The target is a PRC-barrel domain-containing protein from Thermoplasmata, or possibly one domain of it. Its binding site combines a patch of strands with a helical stretch, and the binder is a 68-residue helical minibinder.

Target sequence: MICKFVLDSSGKKIGESVSVTEDVLIIKSGSLFLGVPLKHVVSGDKTLVVKGLFDFTKAYELGEKWRKESYREMYQHDQSAKKSK

Starting binder: QVSEEEIREFERLLEEVEKHKSPRHKRYYEAFLERLRNGELGADSEQYKYSRRTFLDFVREHRKAASQ

In silico complex, binder last:
Amino acid sequence: MICKFVLDSSGKKIGESVSVTEDVLIIKSGSLFLGVPLKHVVSGDKTLVVKGLFDFTKAYELGEKWRKESYREMYQHDQSAKKSK
Amino acid sequence: QVSEEEIREFERLLEEVEKHKSPRHKRYYEAFLERLRNGELGADSEQYKYSRRTFLDFVREHRKAASQ
Repeated sequence: MICKFVLDSSGKKIGESVSVTEDVLIIKSGSLFLGVPLKHVVSGDKTLVVKGLFDFTKAYELGEKWRKESYREMYQHDQSAKKSK
Repeated sequence: QVSEEEIREFERLLEEVEKHKSPRHKRYYEAFLERLRNGELGADSEQYKYSRRTFLDFVREHRKAASQ
């Protein structure tokens, strides 16, 4: 589900999928992050499609919440420190 | 097709990111590299251009946070 173009129900490109939370697909659209409930997402072979009416205002709010939270989680590498080679 | 040199450059960037912190976007980096290696993203394709920018934006974000 990651690194795929995301289309609306009319076939218009919204952006690219970059993350998936428990219930939300995160889409990067230019410099914006948008979030869409997974229950509205249909998975295709090469793309993802958001069915129904696209609510940009709610999508923007969900994406901004994710962006702020992901910034706070950007540290910790101790478990990847087993570098025997 | 994207050259082997360019693919190796993306791989070196991921190695750098993984040395400092557990990368938040690791699944995105790996998905992008896998599609590149499989020939799914042509050098002139819209998908490659878009995804390359995303990859580099995430690396820059990581470097900025690490440099505080």

At the start, the binder's second and third helices lie against target residues I2, C3, F5, E16, V18, K28 and F33 on the strand side, and reach S70 and M74 on the helical side. All structures and binding effects here are computed, not measured. Each step mutates the running best, initially the starting binder.

What happens with Y to L at position 28 and A to G at position 31? Computed binding goes down sharply. Binder Y28 had nestled among target I2, C3, E16 and V18, hydrogen bonding to E16, while binder A31 rested on I2. The variant cannot be placed reliably, but leucine lacks the ring and hydroxyl, and glycine may loosen the second helix.

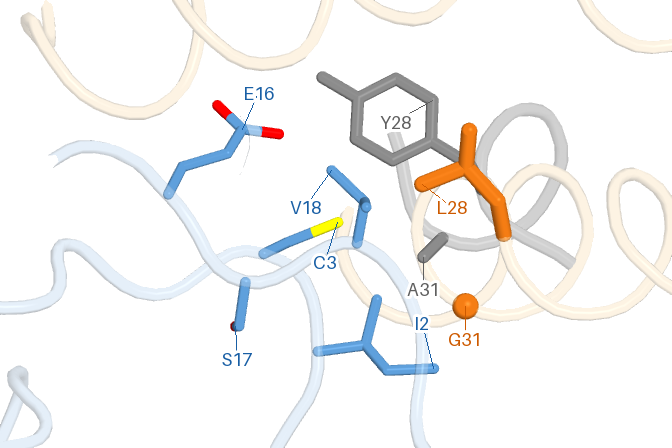
Y to L at position 28 and A to G at position 31 near target I2, C3 and E16, with old side chains gray, new ones orange and target residues blue. Here and below, any dashes link polar atoms that lie close in one sampled model; only those that persist from model to model count as bonds in the text.

How about Y to T at position 50 with H to A at position 62? This pair is expected to enhance affinity and joins the running best. On the third helix, T50 keeps the tyrosine's contacts with target F5 and E16 but gives up G15 and a hydrogen bond to the K28 backbone. Position 62 has no lasting contact either way, so the contacts leave the gain unexplained.

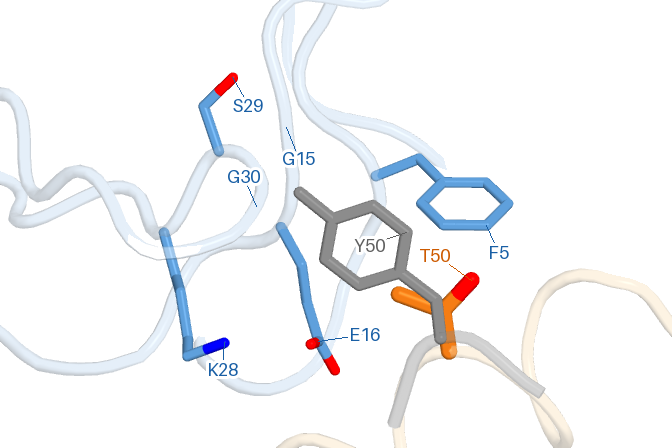
Y to T at position 50, beside target F5, E16 and K28.

What do Y to N at position 28 and S to H at position 51 do? They are predicted to be strongly deleterious, with no dependable model of the complex. Both original residues hydrogen bond to target E16. Asparagine is probably too short to stand in for tyrosine, and histidine may crowd the serine's space.

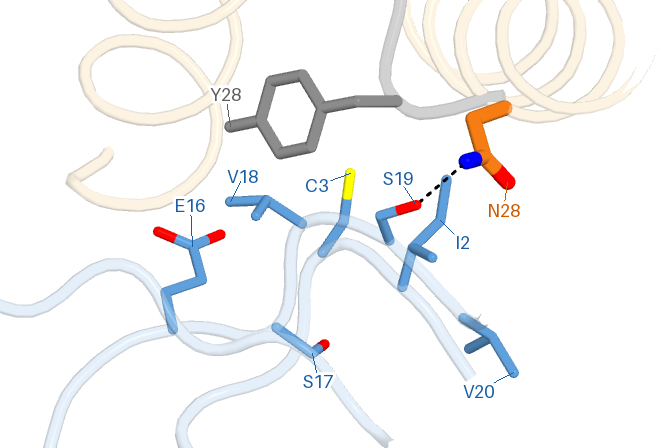
Y to N at position 28, near target I2, C3, E16 and V18.

What about A to M at position 31 and R to V at position 35? The pair is predicted to be neutral and is not kept. Binder M31 reaches target C3 as well as I2, while V35 loses the arginine's packing and hydrogen bond to the C3 backbone. Gain and loss may cancel.

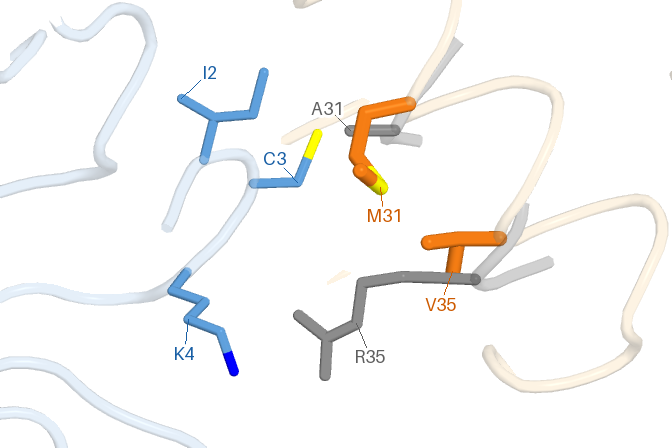
A to M at position 31 and R to V at position 35, beside target I2, C3 and K4.

How does the binder respond to K to S at position 21 and E to L at position 61? Computed binding goes up, and both mutations carry forward. Binder E61 touched target Y71, whereas L61 covers both Y71 and M74, plausibly a better match for these hydrophobic side chains. Loop position 21 only grazes the target before and after. Binder H25 also gains a hydrogen bond to target S70, so the credit may be shared.

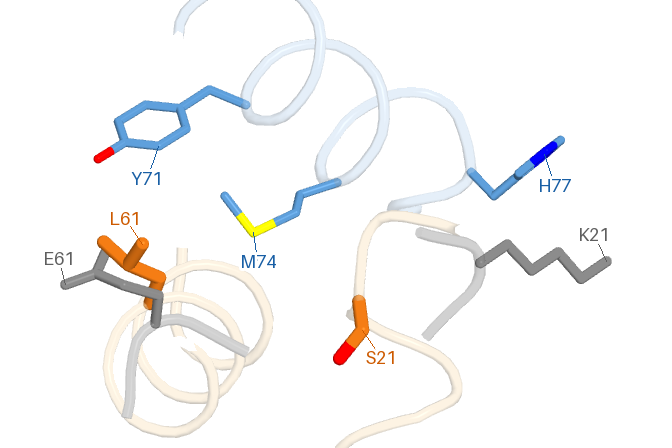
E to L at position 61 and K to S at position 21, with target Y71, M74 and H77.

What follows from S to A at position 51 and A to V at position 65? Predicted affinity is about the same, so the running best stands. Binder A51 cannot make the serine's hydrogen bond to target E16, while V65 extends the alanine's contact with target Y75 to M74 and D78. Extra packing may offset the missing bond.

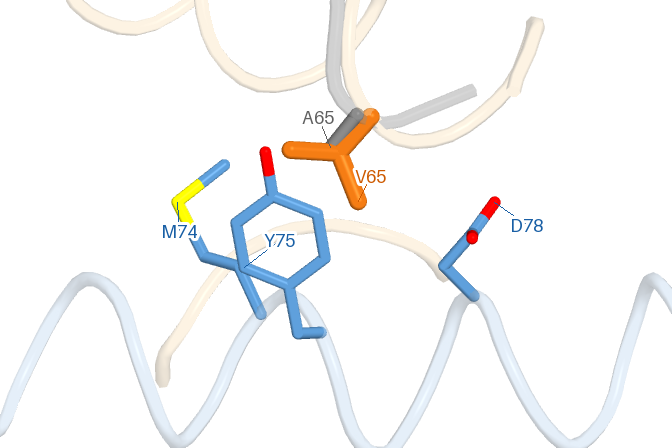
A to V at position 65, near target M74, Y75 and D78.

And S to A at position 22 with K to L at position 64? This step is expected to reduce affinity. Binder S22 touched target S70 and hydrogen bonded to E73, whereas alanine simply rests against E73 and M74. Position 64 loses a faint contact with target Y75. The loop may prefer a hydroxyl, though neither mutation is tested alone.

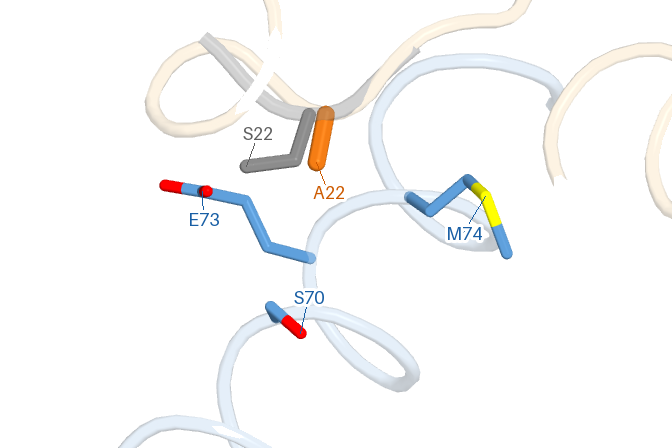
S to A at position 22, beside target S70, E73 and M74.

What is the effect of H to A at position 20 and A to E at position 65? Computed binding goes down steeply. Binder A65 lay against target Y75, but glutamate touches M74 and brings its negative charge near E73, so repulsion is a likely contributor. Position 20 loses only glancing contacts with target M74 and D78.

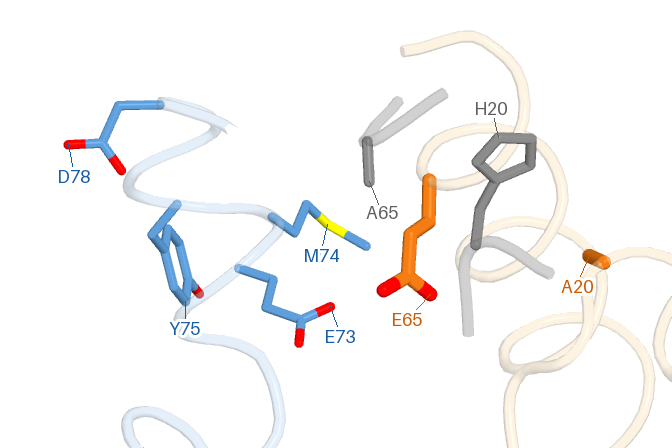
A to E at position 65 and H to A at position 20, with target E73, M74, Y75 and D78.

How do Y to E at position 28 and R to L at position 35 fare? They are expected to reduce affinity greatly, and no trustworthy bound arrangement emerges. Glutamate would replace a hydrogen bond donor to target E16 with a like charge. Leucine cannot reproduce the arginine's bond to the backbone of target C3, although that bond also vanished in an earlier neutral step.

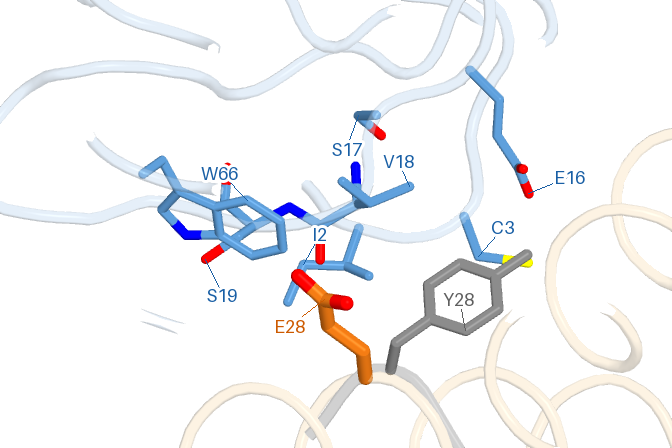
Y to E at position 28, overlaid on the earlier design's pose near target I2, C3, E16 and V18.

What comes of H to Y at position 20, R to P at position 24 and Q to E at position 47? The trio is predicted to be highly deleterious. The binder shifts, and P24 keeps target W66 but loses the arginine's salt bridges to E69 and E73. Binder E47 loses the glutamine's hydrogen bonds to the backbone of target C3 and F5, perhaps for lack of an amide donor. Position 20 stays peripheral.

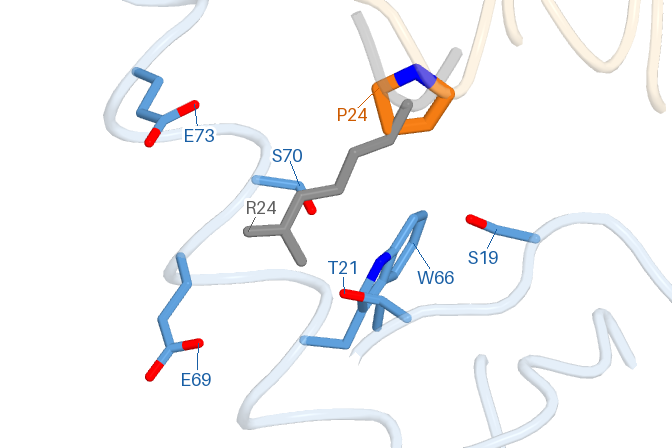
R to P at position 24, near target W66, E69, S70 and E73.

What about Y to P at position 28 with F to D at position 58? Computed binding goes far down, and the binder's placement becomes uncertain. The mutations remove one aromatic ring from the target's I2, C3, E16 and V18 cluster and another from its F33. Proline probably distorts the helix, and aspartate is an unlikely partner for a hydrophobic surface.

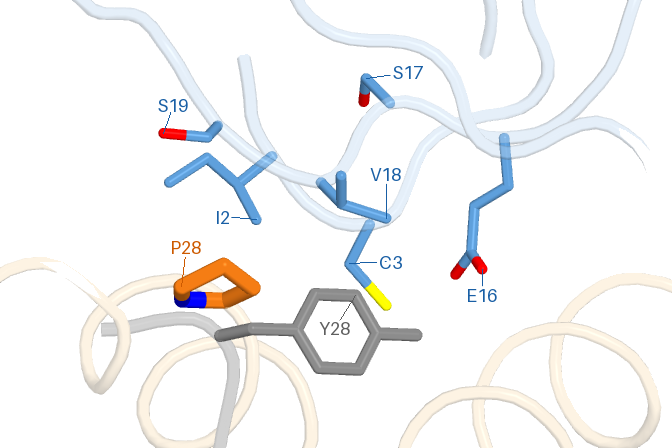
Y to P at position 28, overlaid on the earlier design's pose beside target I2, C3, E16 and V18.

Where do T to I at position 54 and L to I at position 61 lead? A large drop in affinity is predicted. Binder I54 touches target E16, V18 and K28 but lacks the threonine's hydrogen bond to E16, while I61 retains the leucine's partners, target Y71 and M74. Covering a carboxylate while removing its donor may be costly, though isoleucine also suits a helix less than leucine does.

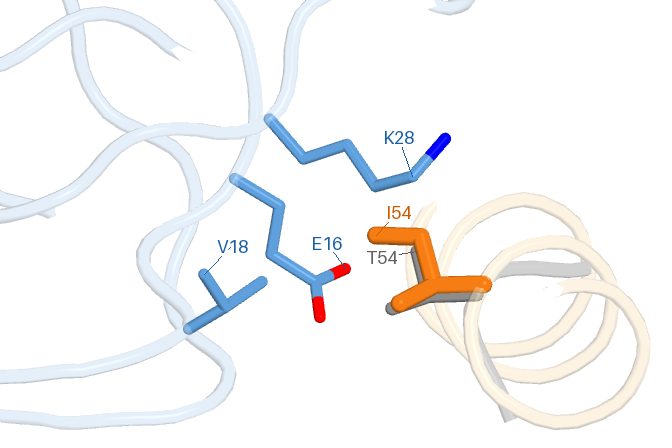
T to I at position 54, with target E16, V18 and K28.

What happens with S to Q at position 22 and D to S at position 57? This pair is predicted to be strongly deleterious. Binder D57 formed a salt bridge with target K28, which serine hardly reaches. Binder Q22 hydrogen bonds to target S70 instead of E73, and the next two binder residues lose packing against E73. Either disturbance could contribute.

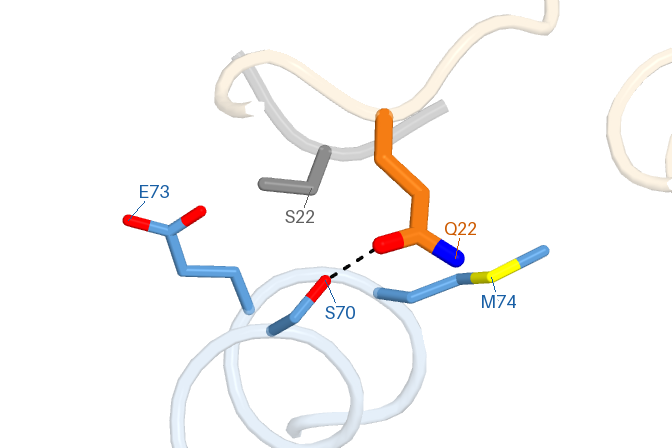
S to Q at position 22, near target S70, E73 and M74.

How about R to W at position 24 and H to D at position 25? Computed binding goes down markedly. Binder W24 keeps only target W66 among the arginine's partners. Binder H25 lay against target W66, S70 and M74 and hydrogen bonded to S70, whereas aspartate merely brushes Y71. Bulk and negative charge may both fit poorly beside the target's acidic E69 and E73.

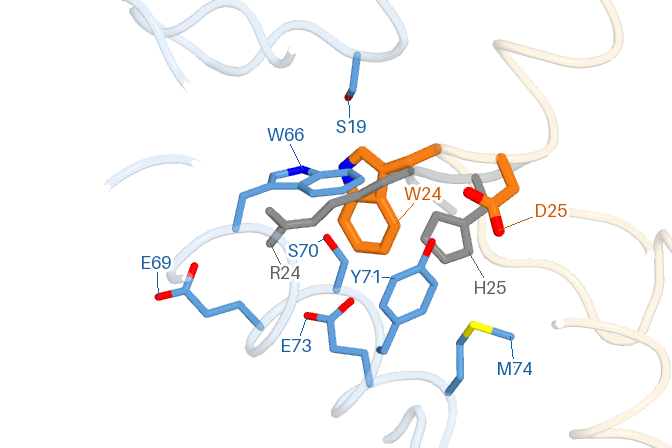
R to W at position 24 and H to D at position 25, with target W66, E69, S70 and E73.

What do S to I at position 22, R to H at position 24 and Y to N at position 28 do together? They are expected to reduce affinity severely. No reliable complex is available to show why, but the original side chains supplied polar links to target E73, E69 and E16, so both halves of the interface may suffer.

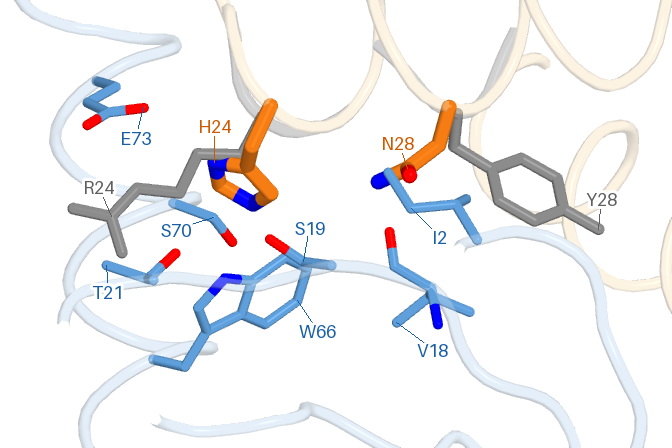
Y to N at position 28 and R to H at position 24, overlaid on the earlier design's pose near target I2, V18, W66 and E73.

And P to R at position 23, R to A at position 24 and D to E at position 57? The combination is predicted to be beneficial and becomes the running best. Where proline only touched target E73, binder R23 makes a salt bridge and a backbone hydrogen bond. This may compensate for A24, which keeps target W66 but surrenders the salt bridges to E69 and E73. Binder E57 preserves the bridge to target K28.

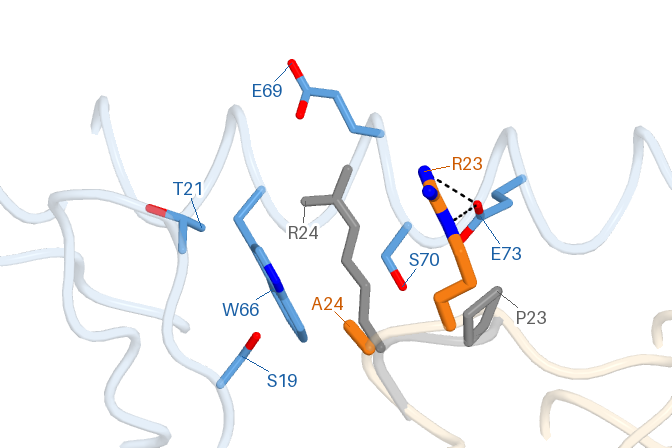
R to A at position 24 and P to R at position 23, beside target W66, E69, S70 and E73.

That design is the overall best, with computed binding far above the start and a confidently modelled interface. It carries the new residues S21, R23, A24, T50, E57, L61 and A62.

Final binder: QVSEEEIREFERLLEEVEKHSSRAHKRYYEAFLERLRNGELGADSEQYKTSRRTFLEFVRLARKAASQ

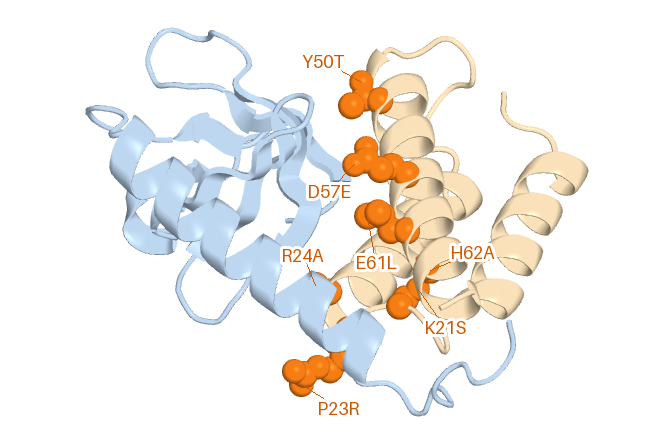
The final complex, with the target pale blue, the binder pale orange and side chains that differ from the start as orange spheres.

On the strand side, the predictions favor tyrosine at binder position 28, packing against target I2, C3 and V18 and hydrogen bonding to E16. Every step replacing it fares far worse, though always alongside other mutations. They also favor binder T54 as another hydroxyl for E16, Q47 for the target backbone, an acid at position 57 for target K28, and an aromatic ring at 58 against target F33.

On the helical side, the predictions favor leucine at binder position 61 against target Y71 and M74, serine at 22 and histidine at 25 for target S70, and an arginine within reach of target E73. With that arginine at 23, position 24 can be small. They argue against proline at binder positions 24 and 28, acids at 25, 28, 47, 58 and 65, and trading the hydroxyl at 54 for hydrophobic bulk, although each warning rests on combined mutations.